# Computational mutagenesis of a nanobody against a bacterial fimbrial protein

The target was a fimbrial protein from Gammaproteobacteria, possibly a single domain of a longer chain. Fimbriae are filaments on the bacterial surface, many of which help cells to attach. The binder was a nanobody of 116 residues. None of the proteins described here was made or assayed: the structures and the effects on binding are all computed predictions.

Target sequence: MSFHGTLVAPPCTISNGKTIDVVFGNNLGVNKIDGNNYKQPVNYTVECEAGYSANSLAITVDTTVPTAFDGSAVNTDKTGLGIRILVEGQPVTFAQRRAVVNPASPPKIEAVPVQDPAVKLEVGAFEATMTLRADYM

Starting design: QVQLQESGGGLVQAGGSLRLSCAASGNFSSIYAFGWYRQAPGKEREFVAGIDRKYSLLADSVKGRFTISRDNAKNTVYLQMNSLKPEDTAVYYCAALFKTVNRMYWGQGTQVTVSS

Here is the predicted structure of the unmutated complex.
């Protein structure tokens, strides 16, 4: 059996493969975490090779475990606290491709804290992680 | 460097069972969470199950039929799939999130085929 093919780099990358930090600040009121307050932009860029056609480009938001109380939120290391992801103002569906018409003006992504109503949030710092990747339709 | 290796896929008759495993290897401190996704031909990749240190979650389409568990000593996640249906036919992908690395890793996938 012979293998034939050409290995090629992906035609587009997200923020040159670098981590995108989203900062919510240090004075979040627990009683104000309601899925609307403290919304922050997710500032990212899409870098494509010269000559790339945008007709097949998509973006996908991934997580390993969404929160049980909000299917559009990633879990944080603080019990009862999630980060809801919005794409063009709408709650995300994880692992679903979203077309990118213009890589120079990619879909708007925002992050907003949400909380589980059954859990009393404790004060303190938190951290969450998600993955944003280029995908092709 | 981290690698994920899925195993346990194969061909099974409807109503049967399979157990998928995904073992993480390489240089890492700890695994925060594992996830299972699947992708049937011509369809989008979809969430199946996930487990972290505090929570587990199953997609509605598999509740009551699948269970997820992890063995932290072996850095391995399991997906027990019971009462399999032809619509469960897909490539199943393991994903892992490492606490000290700000990125999610994917396995290469294992094929599950459920014949009627």
């Amino acid at each position: 059996m012979s293998f034939h093919g050409t290995l090629v780099a992906p035609p587009c990358t997200i923020s040159n493969g670098k981590t995108i930090d989203v900062v919510f600040g240090n004075n979040l009121g627990v009683n104000k975490i309601d899925g609307n307050n403290y919304k922050q932009p997710v500032n990212y860029t899409v870098e494509c090779e010269a000559g790339y056609s945008a007709n097949s480009l998509a973006i996908t938001v991934d997580t390993t475990v969404p929160t049980a109380f909000d299917g559009s939120a990633v879990n944080t290391d603080k019990t009862g606290l999630g980060i809801r992801i919005l794409v063009e103002g709408q709650p995300v569906t994880f692992a679903q491709r979203r077309a990118v018409v213009n890589p120079a003006s990619p879909p708007k992504i925002e992050a907003v804290p949400v909380q589980d109503p059954a859990v009393k949030l404790e004060v303190g710092a938190f951290e969450a992680t998600m993955t944003l990747r280029a995908d092709y339709m | 460097q981290v690698q994920l290796q899925e195993s346990g896929g194969g061909l099974v008759q409807a109503g049967g069972s399979l157990r998928l495993s995904c073992a993480a290897s390489g240089n890492f401190s700890s695994i925060y969470a594992f996830g299972w996704y699947r992708q049937a031909p011509g369809k989008e990749r979809e969430f199946v199950a996930g487990i972290d240190r505090k929570y587990s979650l199953l997609a509605d389409s598999v509740k009551g039929r699948f269970t997820i568990s992890r063995d932290n000593a072996k850095n391995t996640v399991y997906l027990q799939m019971n009462s399999l249906k032809p619509e469960d036919t897909a490539v199943y992908y393991c994903a892992a999130l490492f606490k000290t690395v700000n990125r999610m890793y994917w396995g290469q996938g294992t094929q599950v085929t459920v014949s009627s």

Both chains are numbered sequentially from their first residue, so the nanobody positions do not follow an antibody numbering scheme.

In the starting model, the nanobody engaged the target through all three CDRs and part of its framework. In CDR3, Met104 lay against target residues Asp62, Thr63 and Thr64, Leu97 against Thr129, and Asn102 against Thr19. In CDR2, Leu57 covered Pro66 and Ala68, Tyr55 contacted Asn75 and hydrogen-bonded to the backbone of Gly80, and Lys54 hydrogen-bonded to Thr79 and to the backbone of Asp77. Ala33 of CDR1 rested on Thr64. Among the framework residues, Tyr37 reached Thr63 and Ala95, Phe47 met Pro66, Trp106 met Asp62, and Glu44 formed a salt bridge with Arg97. One feature looked unfavorable: binder Arg45 lay close to target Arg133, which carries the same charge. This design served as the first reference.

## 1. K54H

The first mutant replaced Lys54, in CDR2, with histidine. The mutation is predicted to be very harmful, and the reference was kept. Lys54 had hydrogen-bonded to target Thr79 and to the backbone of target Asp77. With His54, the model no longer settled on a trustworthy placement, so no replacement contacts can be described. Histidine is shorter than lysine and usually carries less positive charge, which may have made it a poor substitute beside Asp77.

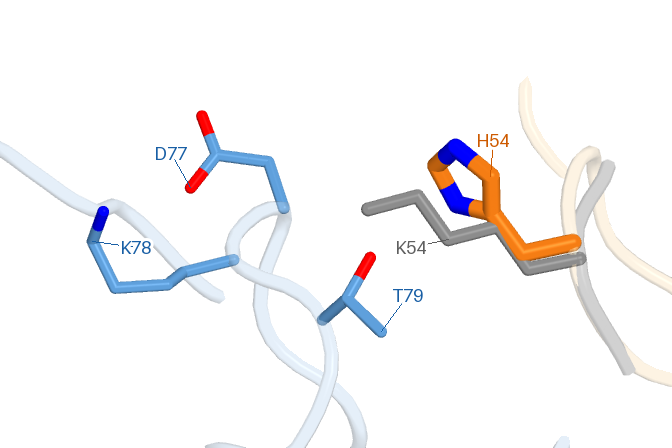
Close-up of K54H, with the old side chain in gray, the new one in orange and target residues Asp77, Lys78 and Thr79 in blue. Dashes in these pictures mark polar contacts in a single prediction; some don't hold up in repeat predictions, and the text doesn't count them.

## 2. A33P and G35P

This mutant placed prolines at two CDR1 positions, 33 and 35. Together the mutations are expected to hurt binding badly, and the reference did not change. Ala33 had rested on target Thr64, while Gly35 had only a marginal contact with the same residue. Neither proline was placed reliably. Proline restricts the backbone, so the loop may have lost a shape it needed, but the pair does not show which substitution mattered more.

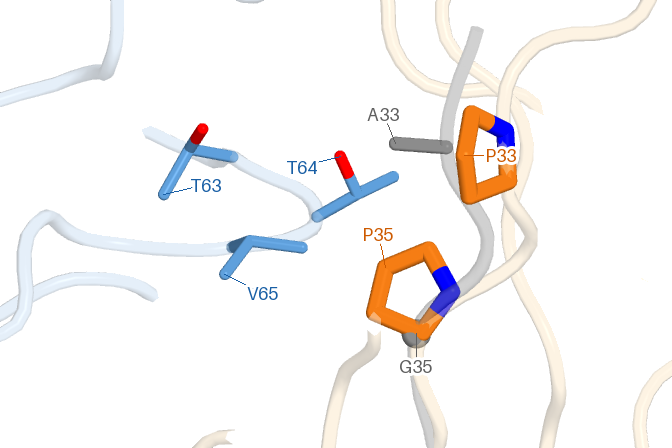
Close-up of A33P and G35P laid onto the earlier design's pose, with target residues Thr63, Thr64 and Val65.

## 3. L57F

Here Leu57, in CDR2, became phenylalanine. The mutant was far inferior by the score, and the reference stood. Leu57 had covered target Pro66 and Ala68, and the model gave no dependable position for Phe57. Both side chains are hydrophobic, so a loss of greasy character cannot account for the result. The larger aromatic ring may simply have been too big for the space.

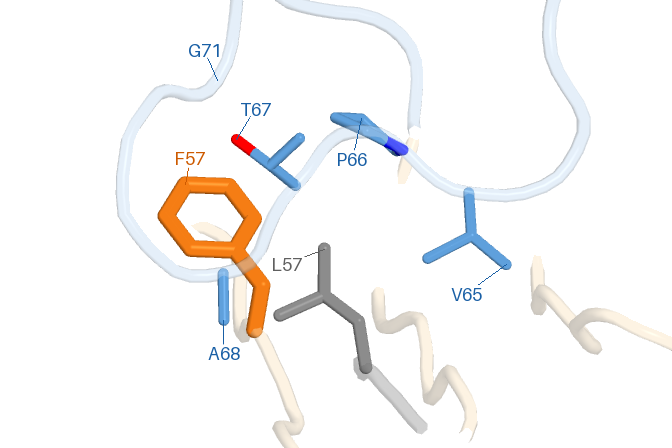
Close-up of L57F, with target residues Val65, Pro66, Thr67, Ala68 and Gly71.

## 4. K54T

The fourth mutant returned to position 54 in CDR2, this time replacing lysine with threonine. It is predicted to destabilize the complex strongly, and the reference remained in place. The contacts at stake were again the hydrogen bonds to Thr79 and to the backbone of Asp77 on the target. The model could not place Thr54 with confidence. Threonine can form hydrogen bonds, but it is short and uncharged. Together with K54H, this suggests that the length and charge of lysine were useful in this design.

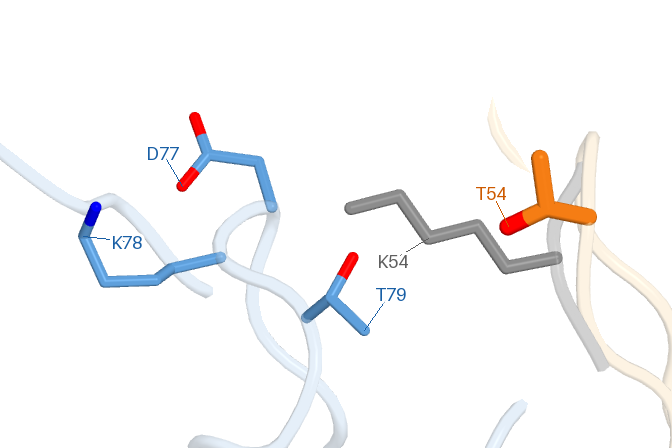
Close-up of K54T, with target residues Asp77, Lys78 and Thr79.

## 5. A96D

Ala96, in CDR3, was changed to aspartate. The modelled interaction became much weaker, and the reference was retained. Ala96 had made only a slight contact with target Thr64, so no major interaction was there to lose. The mutant nevertheless had no reliable pose. A plausible reason is that aspartate brought both bulk and negative charge to a spot previously occupied by a small, neutral side chain.

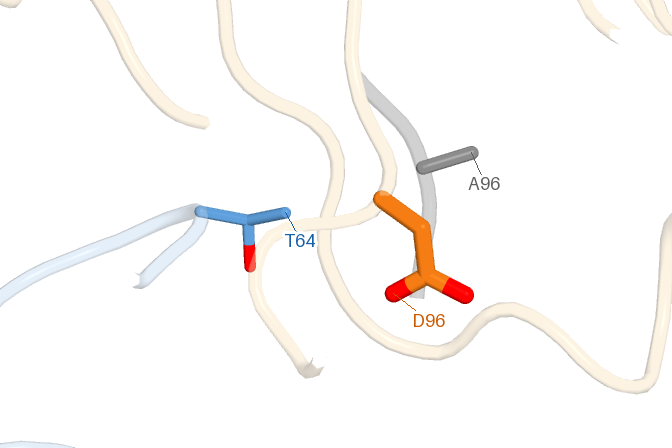
Close-up of A96D laid onto the earlier design's pose, with target residue Thr64.

## 6. M104H

In this mutant, Met104 of CDR3 became histidine. The mutation is predicted to be harmful, though less severely than those before it, and the reference was unchanged. Met104 had covered target Asp62, Thr63 and Thr64. His104 kept its contact with Thr64 and hydrogen-bonded to Thr64 and Thr129, but the binder shifted on the target. Tyr32, Ala33 and Tyr37 gained contacts, whereas Tyr37 lost Ala95, Lys54 lost its bond to the backbone of Asp77, and Tyr55 lost Asn75. The new hydrogen bonds apparently did not repay the loss of hydrophobic cover and the rearrangement around it.

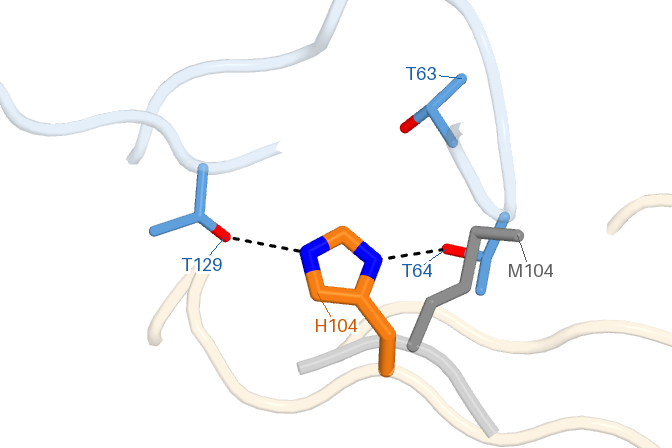
Close-up of M104H, with the old binder laid onto the new pose and target residues Thr63, Thr64 and Thr129.

## 7. M104I

The same CDR3 methionine was next replaced with isoleucine. This mutant was far superior by the score and became the new reference. Ile104 kept the contacts with target Thr63 and Thr64 and added Met130 and Thr131, although Asp62 dropped out. Elsewhere, Glu44 gained a hydrogen bond to the backbone of Arg97, Arg45 reached Ala95 and Phe47 reached Val65, while Asn102 lost Thr19. Isoleucine preserves the hydrophobic character of methionine in a more compact, branched form, which may have suited this surface better.

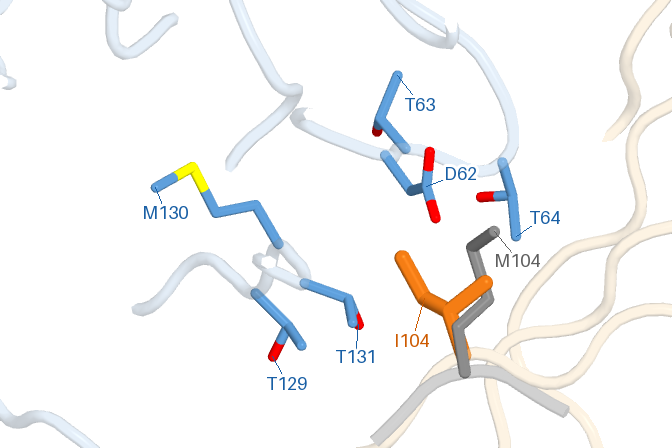
Close-up of M104I, with target residues Asp62, Thr63, Thr64, Thr129, Met130 and Thr131.

## 8. A33S and D52R

Two mutations were added to the M104I design: A33S in CDR1 and D52R in CDR2. The pair is predicted to be helpful, and both were carried into the new reference. Ala33 had rested on target Thr64, and Ser33 hydrogen-bonded to it instead. Asp52 had no steady target contact, whereas Arg52 lay against Val65 and Asn75 and hydrogen-bonded to the backbone of Thr76. The long, polar arginine probably reached a surface that aspartate had left unused. Because the mutations were made together, the gain cannot be divided between them.

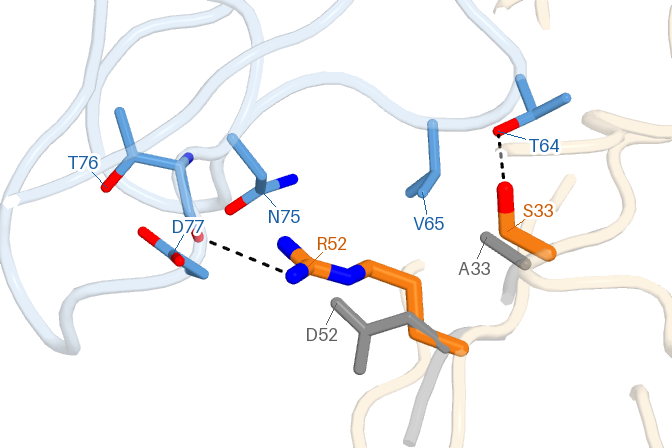
Close-up of A33S and D52R, with target residues Thr64, Val65, Asn75, Thr76 and Asp77.

## 9. R103Q

Arg103, in CDR3, was replaced with glutamine. The mutation is predicted to be harmless, with a score about equal to that of the reference, which was kept. Arg103 had only a marginal contact with target Thr131. Gln103 was similar, grazing Thr131 and Gly17. The positive charge at this position therefore seems to have contributed little.

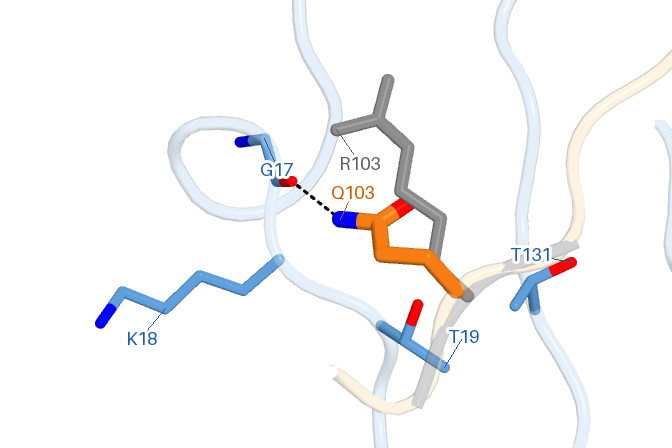
Close-up of R103Q, with target residues Gly17, Lys18, Thr19 and Thr131.

## 10. T100I

This mutant exchanged Thr100, also in CDR3, for isoleucine. By the score it was on a par with the reference, which stayed as it was. Neither side chain had a steady contact with the target. Added hydrophobicity probably brought no benefit here because there was no target surface close enough to use it.

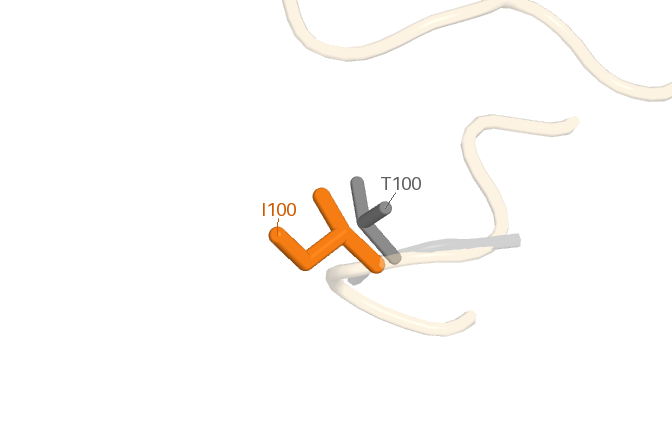
Close-up of T100I, where no target residue is close enough to be drawn.

## 11. S33N and G50D

The next mutant combined S33N in CDR1 with G50D in CDR2. The double mutation is expected to hurt binding badly, and the reference was not replaced. Ser33 had hydrogen-bonded to target Thr64, and Gly50 had brushed against Thr64 and Val65. Neither new side chain had a dependable position. Both were larger than the residues they replaced, so crowding is a possible cause, but the two effects cannot be separated.

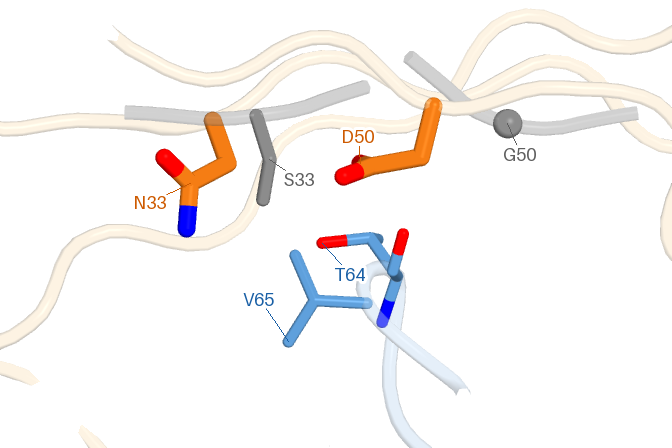
Close-up of S33N and G50D, with target residues Thr64 and Val65.

## 12. I104D

Ile104, in CDR3, was changed to aspartate. The mutant is predicted to destabilize the complex strongly, so isoleucine was kept in the reference. Ile104 had covered target Asp62, Thr63, Thr64 and Thr131. That packing disappeared with Asp104, leaving a hydrogen bond from the binder's backbone to Thr131. Asn102 also lost its hydrogen bond to Thr129. A charged side chain could not replace the hydrophobic cover, and its negative charge was probably unwelcome near Asp62.

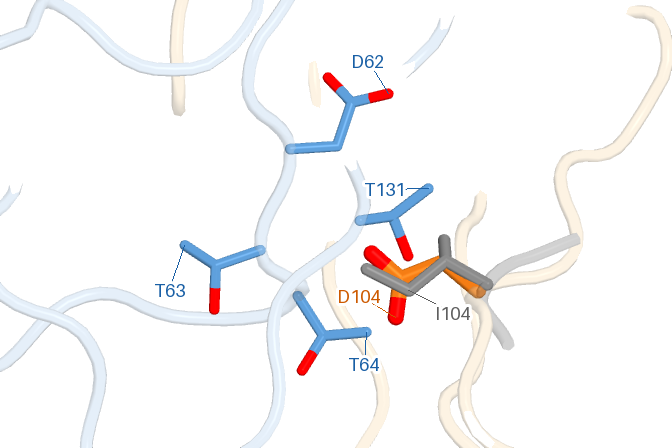
Close-up of I104D, with target residues Asp62, Thr63, Thr64 and Thr131.

## 13. Y32S and F34M

This mutant changed two CDR1 residues, Tyr32 to serine and Phe34 to methionine. It was inferior by the score, and the reference was maintained. Position 32 had no steady target contact before or after the change, and position 34 only grazed target Thr64 in both cases. The contacts therefore do not explain the decline. Both mutations removed an aromatic ring, but whether that mattered, and at which position, remains open.

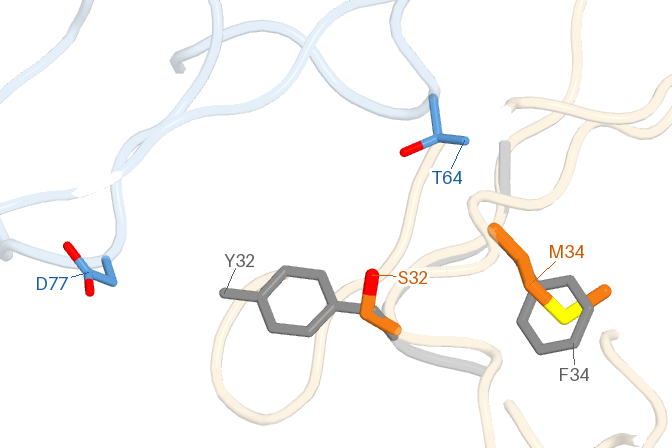
Close-up of Y32S and F34M, with target residues Thr64 and Asp77.

## 14. G35D

Gly35, in CDR1, was replaced with aspartate. The modelled interaction weakened greatly, and the reference kept its glycine. Gly35 had touched target Thr64 only lightly, yet Asp35 left the model without a credible pose. Glycine has no side chain, so the added bulk and charge may have been difficult to accommodate.

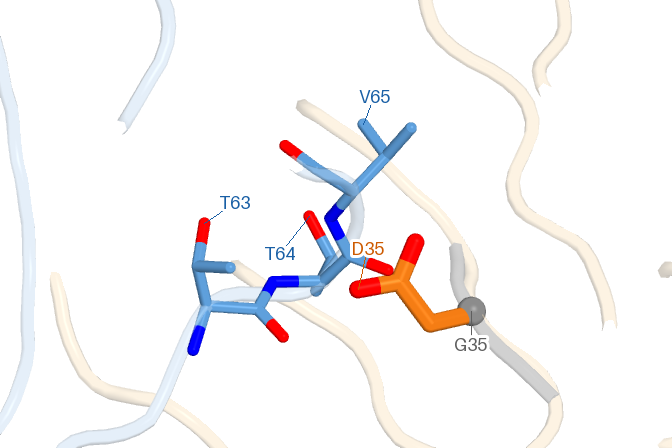
Close-up of G35D laid onto the earlier design's pose, with target residues Thr63, Thr64 and Val65.

## 15. L97F and R103P

Two CDR3 mutations were combined here, L97F and R103P. Together they are predicted to be very harmful, and the reference was left unaltered. Phe97 kept the contact of Leu97 with target Thr129 and added Thr64, while position 103 still only grazed Thr131. The losses lay elsewhere: Glu44 gave up its packing on Arg97 and its hydrogen bond to that residue's backbone, and Asn102 lost its hydrogen bond to Thr129. R103Q had been harmless, so loss of the arginine alone is an unlikely cause, but the larger ring and the rigid proline cannot be judged separately.

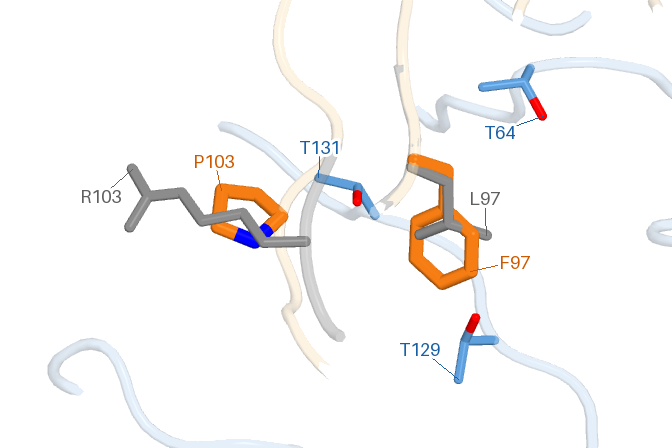
Close-up of L97F and R103P, with target residues Thr64, Thr129 and Thr131.

## 16. R52I and A96E

This mutant paired R52I in CDR2 with A96E in CDR3. The combination is expected to hurt binding severely, and the reference was again retained. Arg52 had lain against target Val65 and Asn75 and hydrogen-bonded to the backbone of Thr76, while Ala96 had barely met Thr64. Neither replacement was placed reliably. Isoleucine cannot make the side-chain hydrogen bond of arginine, and glutamate brought size and negative charge to position 96, where aspartate had also scored far worse. The share of each mutation is unknown.

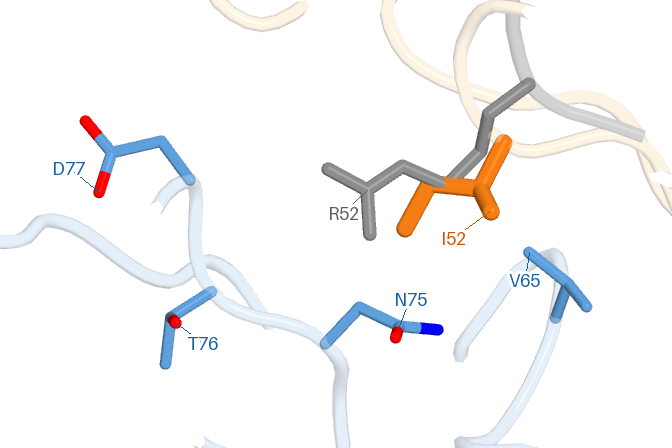
Close-up of R52I laid onto the earlier design's pose, with target residues Val65, Asn75, Thr76 and Asp77.

## The final design

The best design was the reference established by the eighth mutant, which carried A33S, D52R and M104I. It was far superior to the starting design by the score, and its interface was modelled with confidence.

Final design: QVQLQESGGGLVQAGGSLRLSCAASGNFSSIYSFGWYRQAPGKEREFVAGIRRKYSLLADSVKGRFTISRDNAKNTVYLQMNSLKPEDTAVYYCAALFKTVNRIYWGQGTQVTVSS

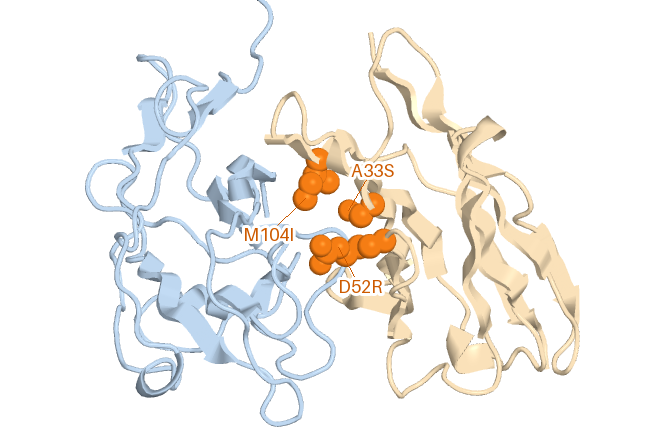
The whole final complex, with the target in pale blue, the binder in pale orange and the side chains that differ from the start as orange spheres.

## What this target wants from a binder

The predictions favor a compact hydrophobic residue at position 104, facing target residues Asp62, Thr63, Thr64 and Thr131. Isoleucine scored far better than methionine, histidine worse than methionine, and aspartate far worse than isoleucine. Leu57 played a similar hydrophobic role over Val65, Pro66 and Ala68, where phenylalanine was strongly disfavored. Leu97 covered Thr129, but its replacement was tested only alongside R103P.

Polar side chains were favored where they could reach the target's hydrogen-bonding groups. Arg52 and Ser33 did so in the final model, although their benefit was seen only as a pair. Lys54 was preferred over histidine and threonine in the starting design. It has no listed contact in the final interface, however, so its importance there is less certain. Glu44 remained paired with Arg97, and Lys99 formed a salt bridge with Glu127, but neither binder residue was mutated.

The predictions advise against adding bulk or charge at the tight positions near Thr64. Gly35 did not tolerate aspartate, and Ala96 did not tolerate aspartate either. The poor results with A96E, G50D and the CDR1 prolines point the same way, but each came from a combined mutant. Positions 100 and 103 appear more permissive, since T100I and R103Q changed little, which makes them better places to adjust other properties than to seek stronger predicted binding.